Biochemist: A glutamate on one of the target's strands sits right against the nanobody's framework. The target is an ACT domain-containing protein from Acidihalobacter, possibly just one domain of it.

The target reads: MNHELQIIARPQTGALERILRTLRVRGFEVQRMHADFDTARERFHLGVWLQGERAPDVLERQLLRLAEVETVLAVHASTRSAAV

The starting nanobody reads: QVQLVESGGGLVQAGGSLRLSCAASGNISSNNARGWYRQTPGSQRELVATITSSSYNYAGNTNYVDSVKGRFTISGDNAKNTVYLQMSSLKPEDTAVYYCNLFQREPGSERFGEYWGQGTQVTVSS

Structure prediction before any mutation:
Amino acid sequence: MNHELQIIARPQTGALERILRTLRVRGFEVQRMHADFDTARERFHLGVWLQGERAPDVLERQLLRLAEVETVLAVHASTRSAAV
Amino acid sequence: QVQLVESGGGLVQAGGSLRLSCAASGNISSNNARGWYRQTPGSQRELVATITSSSYNYAGNTNYVDSVKGRFTISGDNAKNTVYLQMSSLKPEDTAVYYCNLFQREPGSERFGEYWGQGTQVTVSS
């Protein structure tokens, strides 16, 4: 099963490693990763595309336990808002 | 393309309550994350609470800074594209400018956007 998570975190020492370790320990394999560092705000946006057998909702809660992780968003196929 | 408008700030006595609102408009994905941050002069903006759109009616994907747990509740109303921060048992140290935040994958794109409101002042006296 394939999942996409978007993560906003503070770039504390070892933060990326802790996020990736959490993914691995929970049985998810990273297929694609994209990271953008916002130096003005000292945080980074990490997008990961994962393959794994488990539902990702437990993973989201586990990532949020990391002190540096502020937001975890599971990405679905988007639908435009009604405003036009 | 996304605009966020905060409301509900003001002056309140310690122990009091306020409810902040953040209405979002523009090109908003049905799958987004919302949050509240706060800032005092001379400090970095800090997390208060976050919620994902899939969690508006469920507590599973909320996140709170420890200092507000049990006192603040984030919630959302998808029909209005609005999130709320219910603040109770307010303390003088909660005094700050409160900013709402929206994070999404931009509709029709592989890019992500992060948007901020202009902020609303919350002042907790004595």
């Amino acid at each position: 099963m394939n999942h996409e998570l978007q993560i906003i975190a503070r770039p504390q020492t070892g933060a990326l490693e802790r996020i990736l370790r959490t993914l691995r320990v929970r049985g998810f394999e990273v297929q694609r990763m994209h990271a953008d560092f916002d130096t003005a705000r000292e945080r980074f946006h990490l997008g990961v595309w994962l393959q794994g057998e488990r539902a990702p909702d437990v993973l989201e809660r586990q990532l949020l336990r990391l002190a540096e992780v502020e937001t975890v968003l599971a990405v679905h196929a988007s639908t435009r808002s009604a405003a036009v | 393309q996304v605009q966020l408008v905060e409301s509900g700030g003001g002056l309140v006595q310690a122990g009091g309550s306020l409810r902040l609102s953040c209405a979002a408009s523009g090109n908003i994905s049905s799958n987004n994350a919302r949050g509240w941050y706060r800032q005092t002069p001379g400090s970095q903006r800090e997390l208060v609470a976050t919620i994902t759109s899939s969690s508006y009616n469920y507590a599973g994907n909320t996140n709170y800074v420890d200092s507000v747990k049990g006192r603040f509740t984030i919630s959302g109303d998808n029909a209005k594209n609005t999130v709320y921060l219910q603040m109770s048992s307010l303390k003088p140290e909660d005094t700050a400018v409160y900013y709402c935040n929206l994070f999404q994958r931009e509709p029709g794109s592989e890019r992500f956007g992060e948007y901020w409101g202009q902020g609303t002042q919350v002042t907790v006296s004595s």

Structural biologist: That is target Glu70, numbering each chain sequentially, without an antibody scheme. All structures and binding effects here are computed, not measured.

Biochemist: Is p.Thr52Ile with p.Phe103Tyr bad news for binding?

Structural biologist: No, the prediction is neutral, so the start remains the running best. In CDR2, threonine grazes target Val72 and Leu73, whereas isoleucine reaches Leu64. In CDR3, tyrosine keeps phenylalanine's packing on target Gln6, Ile8 and Leu73, trading contact with His45 for a hydrogen bond to Gln6. Gains and losses may cancel.

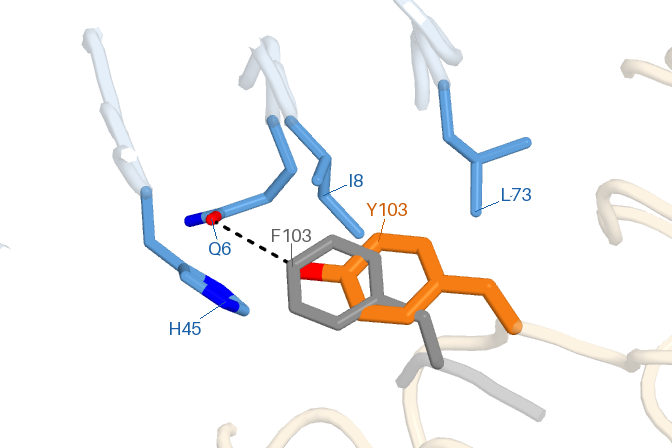
Position 103 with p.Phe103Tyr (old side chain gray, new orange) beside target Gln6, Ile8, His45 and Leu73 (blue). Only one of the repeated predictions is pictured each time, with dashes for its possible hydrogen bonds; the discussion ignores those that don't recur across predictions.

Biochemist: Does the p.Ala33Arg, p.Pro107Asn mutant lose or gain affinity?

Structural biologist: It loses heavily in the prediction, with no reliable complex. CDR1's Ala33 lies close to target Thr71 and Leu73, while CDR3's Pro107 makes no lasting contact. Arginine may crowd that strand, but the edits aren't separated.

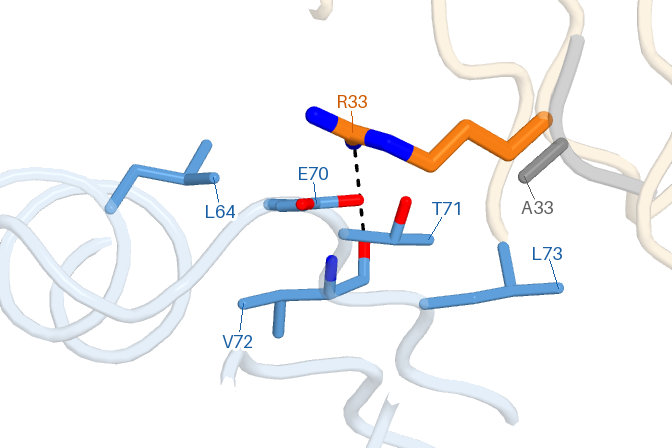
The p.Ala33Arg edit near target Thr71, Val72 and Leu73.

Biochemist: Estimate whether p.Phe103Asp with p.Phe112Glu improves, impairs or maintains binding.

Structural biologist: It likely impairs it severely, leaving no trustworthy pose. Both CDR3 rings rest on target Gln6, and Phe103 also covers Ile8, His45 and Leu73. Carboxylates, costly to strip of water, probably suit this partly greasy surface poorly.

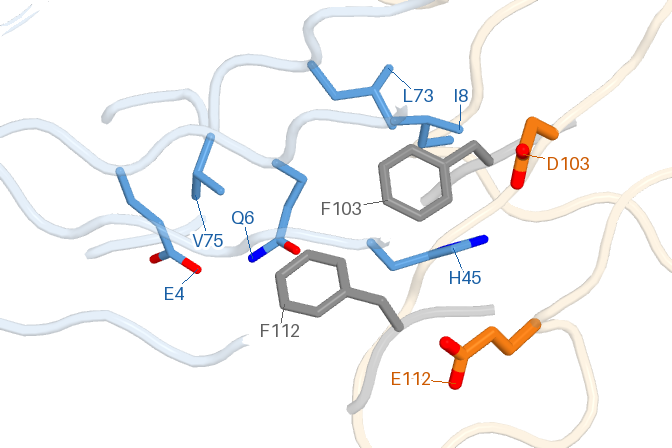
The p.Phe103Asp and p.Phe112Glu edits by target Gln6, Ile8, His45 and Leu73.

Biochemist: Does p.Ala33Glu with p.Arg105Lys spell trouble?

Structural biologist: Yes, predicted binding collapses, and the placement is uncertain. CDR3's Arg105 forms a salt bridge with target Glu4, and lysine keeps the charge with less reach. Glutamate at 33 would put a charge beside target Leu73. Either could be responsible.

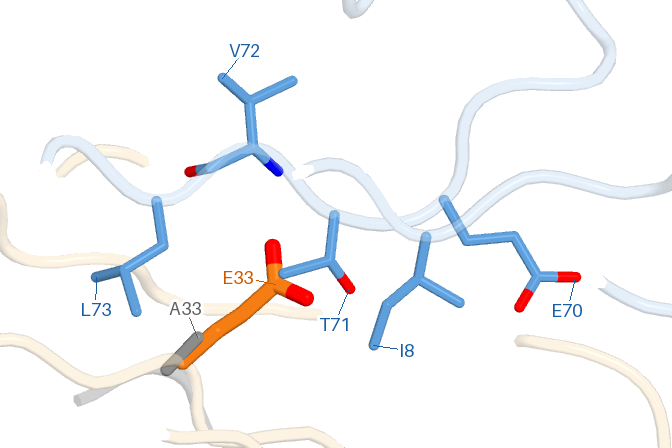
The p.Ala33Glu edit near target Thr71 and Leu73, with the mutant laid onto the earlier pose.

Biochemist: And is affinity lost or gained with p.Ser29Asn and p.Ala33Glu?

Structural biologist: Predicted affinity plunges, again without a dependable pose. CDR1's Ser29 has no steady partner, so suspicion falls on the recurring glutamate, though it never appears alone.

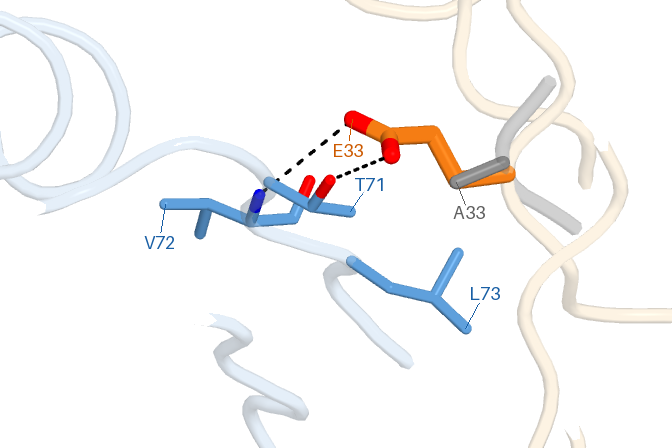
The p.Ala33Glu edit beside target Thr71, Val72 and Leu73.

Biochemist: What's your estimate for p.Ser30Ala?

Structural biologist: It likely maintains binding. This CDR1 serine only brushes target Thr79, and alanine lets go, suggesting the hydroxyl contributes little. We keep the start.

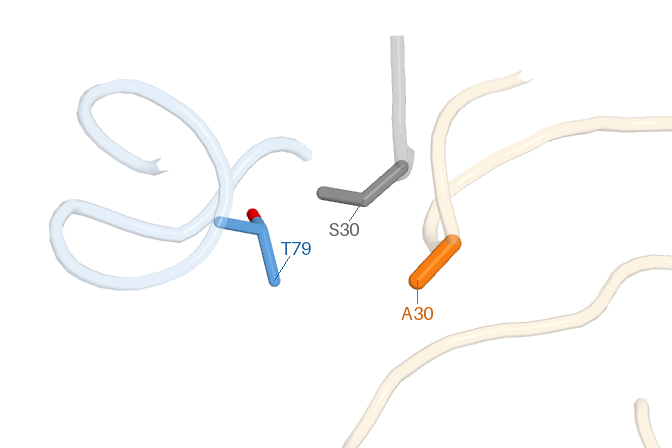
The p.Ser30Ala edit near target Thr79.

Biochemist: Is p.Ser30His with p.Thr52Gly bad news?

Structural biologist: No, predicted binding rises, making this the running best. Neither new residue holds a steady contact. The pose shifts: binder Asn31 exchanges its hydrogen bond to target Ala74's backbone for packing on Val75, and binder Arg105 packs against target Glu4. Glycine might let CDR2 settle differently, but neither edit can take sole credit.

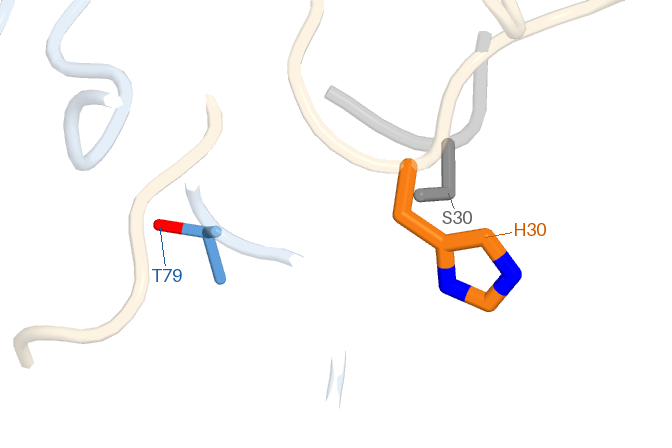
The p.Ser30His edit near target Thr79.

Biochemist: Against that, does p.Ala33Trp with p.Phe112Gly lose or gain?

Structural biologist: It loses predicted affinity. Tryptophan leans on target Thr71, where alanine now rests on Leu73. Glycine forfeits phenylalanine's packing on target His45, though its backbone bonds to Gln6. Binder Leu47 and Thr50 release target Glu70, and binder Asn61 releases Glu60, perhaps because the large ring pushes them away.

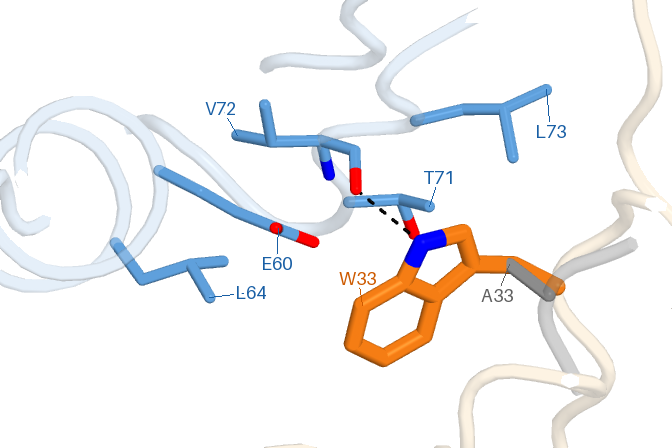
The p.Ala33Trp edit among target Leu64, Thr71, Val72 and Leu73.

Biochemist: Would p.Ser53Asn improve, impair or maintain binding?

Structural biologist: It likely improves it, and becomes the running best. Like serine, this CDR2 asparagine only skims target Leu73, but its neighbours engage. Binder Ser54 hydrogen-bonds to target Glu60, while Ser55 pairs backbones with target Ala74 and packs on Val75. A reshaped loop seems to outweigh Phe103 losing target Leu73.

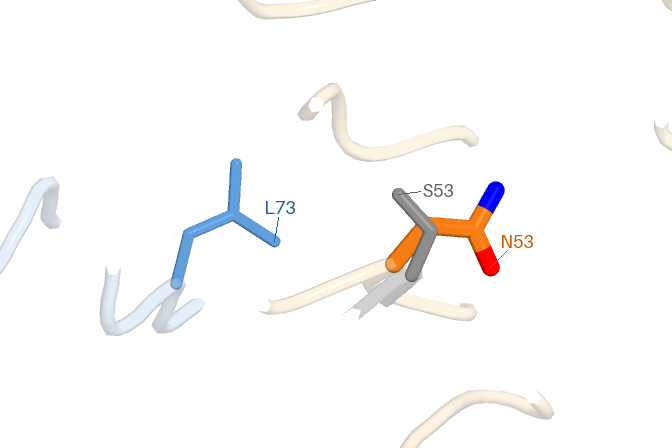
The p.Ser53Asn edit beside target Leu73.

Biochemist: Should p.Thr50Glu with p.Glu110Leu worry me?

Structural biologist: Yes, modelled binding suffers badly, and no convincing complex emerges. CDR2's Thr50 hydrogen-bonds to target Glu70's backbone. Glutamate would lose that donor and bring like charges together. That seems the likelier cause, since CDR3's Glu110 hardly reaches target His34.

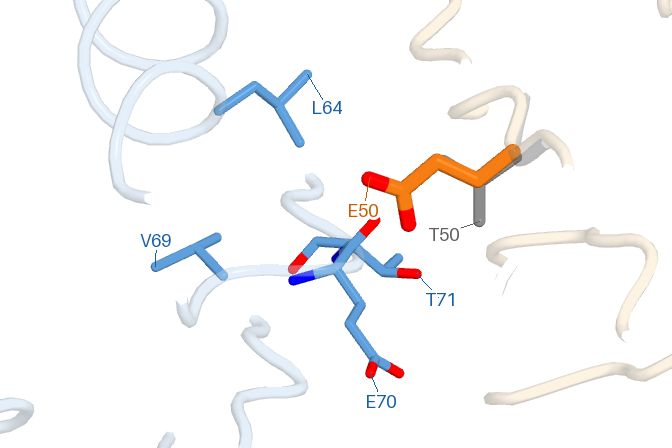
The p.Thr50Glu edit near target Glu70 and Thr71, with the mutant laid onto the earlier pose.

Biochemist: Does p.Ser55Trp with p.Phe103Tyr gain or lose affinity?

Structural biologist: It is predicted to lose. Ser55 lies along target Ala74, Val75 and His76 with backbone hydrogen bonds, whereas tryptophan finds no stable contact. Tyr103 bonds to target Gln6 and keeps most of its packing. Given tyrosine's earlier neutral pairing, I suspect the bulk at 55.

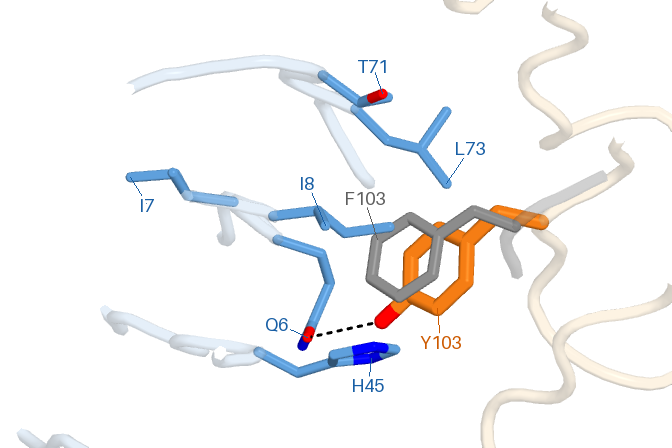
The p.Phe103Tyr edit by target Gln6, Ile8 and His45.

Biochemist: Estimate the effect of p.Asn32Lys with p.Glu110Asp.

Structural biologist: Binding likely improves, so both enter the running best. CDR1 position 32 only grazes target Leu73 either way, and Asp110 loses the faint touch on target His34. The effect looks indirect: binder Asn31 bonds to target His76's backbone, and Asn53 packs on target Leu73 and takes over the Ala74 backbone pairing from Ser55.

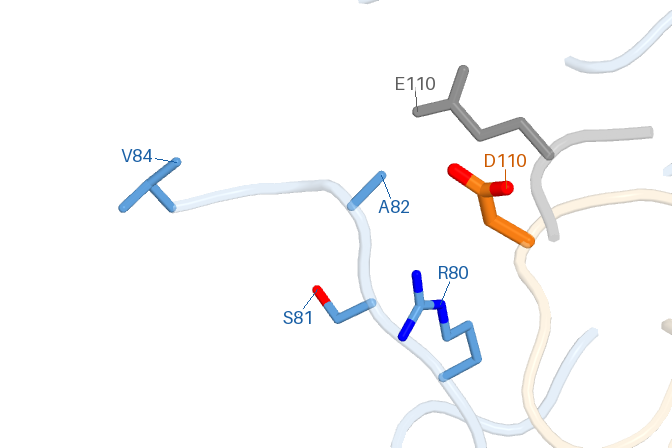
The p.Glu110Asp edit with target Arg80, Ser81, Ala82 and Val84.

Biochemist: Is p.Pro107Val bad news?

Structural biologist: No, it's neutral in the model, and isn't kept. Neither residue steadily touches the target, so this CDR3 position seems to have some freedom.

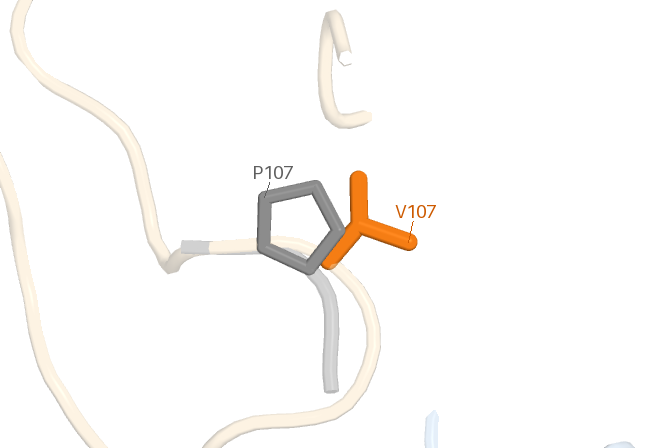
The p.Pro107Val edit, with no target residue close enough to draw.

Biochemist: Loss or gain for p.Lys32Asn with p.Arg34Met?

Structural biologist: A large predicted loss. Neither CDR1 position grips the target before or after, yet binder Asn53 leaves target Leu73 and Ala74, and Thr50 leaves target Thr71. Asn32 was workable earlier, so Arg34 may support the nanobody's own structure. Direct contacts don't explain the drop.

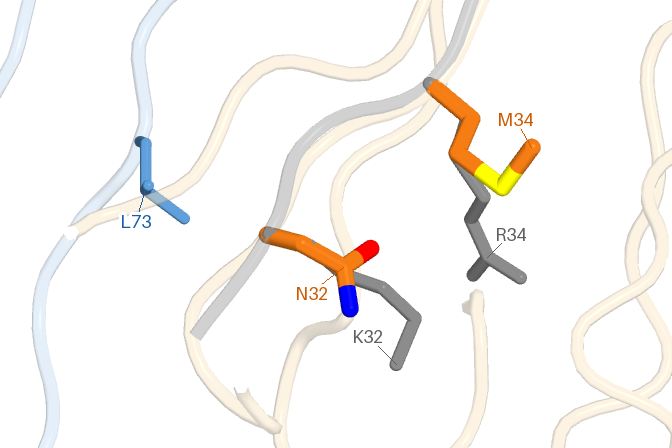
The p.Lys32Asn and p.Arg34Met edits with target Leu73.

Biochemist: How do you expect p.His30Ala with p.Asn31Pro to fare?

Structural biologist: It likely impairs binding. Position 30 stays out of contact. Proline packs on target Leu73 and Val75 but, lacking a donor, cannot keep asparagine's bond to His76's backbone. Binder Asn53 also loses its hold, so extra greasy contact apparently doesn't compensate.

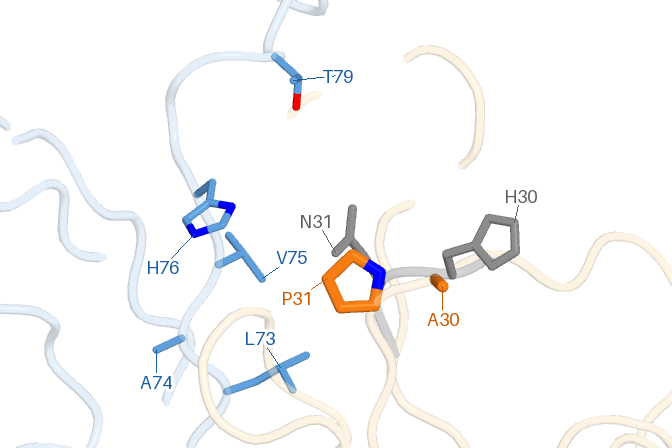
The p.Asn31Pro and p.His30Ala edits by target Leu73, Val75 and His76.

Biochemist: Does p.His30Ala with p.Asn53Ser hurt?

Structural biologist: Yes, predicted binding falls. Position 30 again touches nothing steadily. Serine gives up asparagine's packing on target Leu73 and backbone pairing with Ala74, while binder Ser54 and Ser55 lose backbone bonds to target His76 and Glu60, respectively. CDR2 appears to slip.

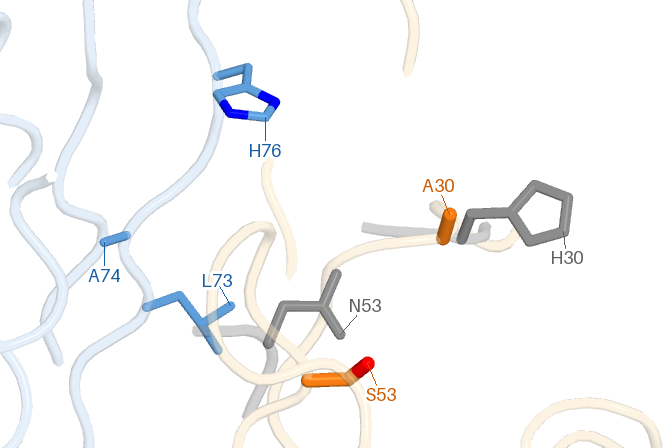
The p.Asn53Ser and p.His30Ala edits near target Leu73, Ala74 and His76.

Biochemist: Does the p.Asn31Met, p.Ser54Thr mutant gain or lose?

Structural biologist: Its computed affinity drops sharply, with no credible pose. Both original residues hydrogen-bond to target His76. Methionine lacks asparagine's amide, and threonine's branching could distort CDR2, but I can't apportion the loss.

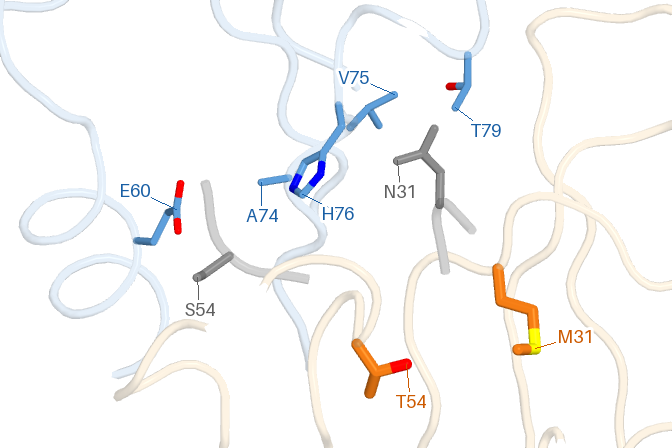
The p.Asn31Met and p.Ser54Thr edits near target Val75 and His76, with the mutant laid onto the earlier pose.

Biochemist: Estimate p.Asn53Ser on its own.

Structural biologist: It likely impairs binding. Serine again only skims target Leu73, without the Ala74 pairing, and binder Asn31 and Ser54 lose their bonds to target His76. This isolates asparagine's benefit, which probably comes from organizing the surrounding loops.

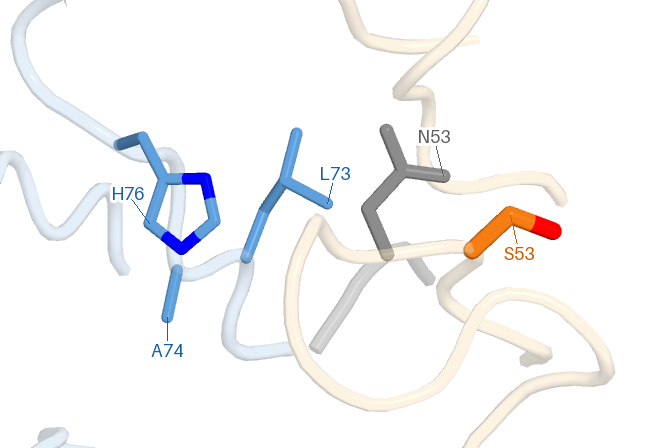
The p.Asn53Ser edit beside target Leu73, Ala74 and His76.

Biochemist: Is p.Asn31Gln with p.Tyr58Phe bad news?

Structural biologist: Yes, predicted binding deteriorates greatly, and the pose is unresolved. Glutamine's longer arm may overshoot target His76's backbone. CDR2's Tyr58 packs on that same histidine, and phenylalanine keeps the ring but drops the hydroxyl. Either change could matter.

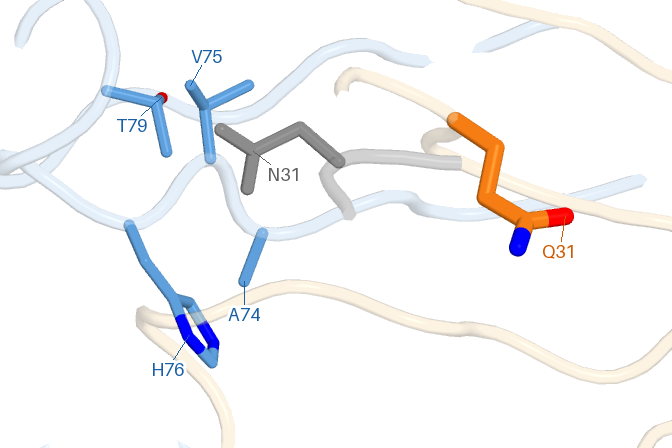
The p.Asn31Gln edit near target Val75 and His76, with the mutant laid onto the earlier pose.

Biochemist: Which design comes out best overall?

Structural biologist: The one carrying p.Ser30His, p.Asn32Lys, p.Thr52Gly, p.Ser53Asn and p.Glu110Asp. It is predicted to bind far better than the start, with a confidently modelled interface.

Its sequence is: QVQLVESGGGLVQAGGSLRLSCAASGNISHNKARGWYRQTPGSQRELVATIGNSSYNYAGNTNYVDSVKGRFTISGDNAKNTVYLQMSSLKPEDTAVYYCNLFQREPGSDRFGEYWGQGTQVTVSS

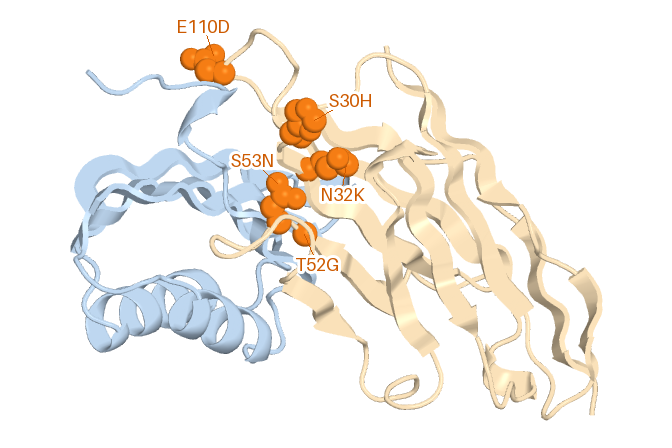
The final complex, with the target pale blue, the binder pale orange and side chains that differ from the start as orange spheres.

Biochemist: So what does this target want from a binder?

Structural biologist: The predictions favor compact polar residues along the target's Glu70 to His76 stretch: binder Thr50 and Asn63 at Glu70's backbone, Asn53 at Leu73 and Ala74, and Asn31 and Ser54 at His76. Binder Tyr37 and Leu47 pack on target Glu70, Tyr58 packs on His76, and Ser55 and Asn61 bond to Glu60. From CDR3, they favor aromatic rings at 103 and 112 over the target's Gln6, Ile8 and Leu73 patch, with Arg105 and Glu114 meeting target Glu4 and Arg43.

They disfavor bulk or charge at binder position 33, acids at 50, 103 and 112, a large ring at 55, and replacing Asn31 or Arg34, though all those warnings rest on paired edits. The best-isolated preference is asparagine over serine at 53.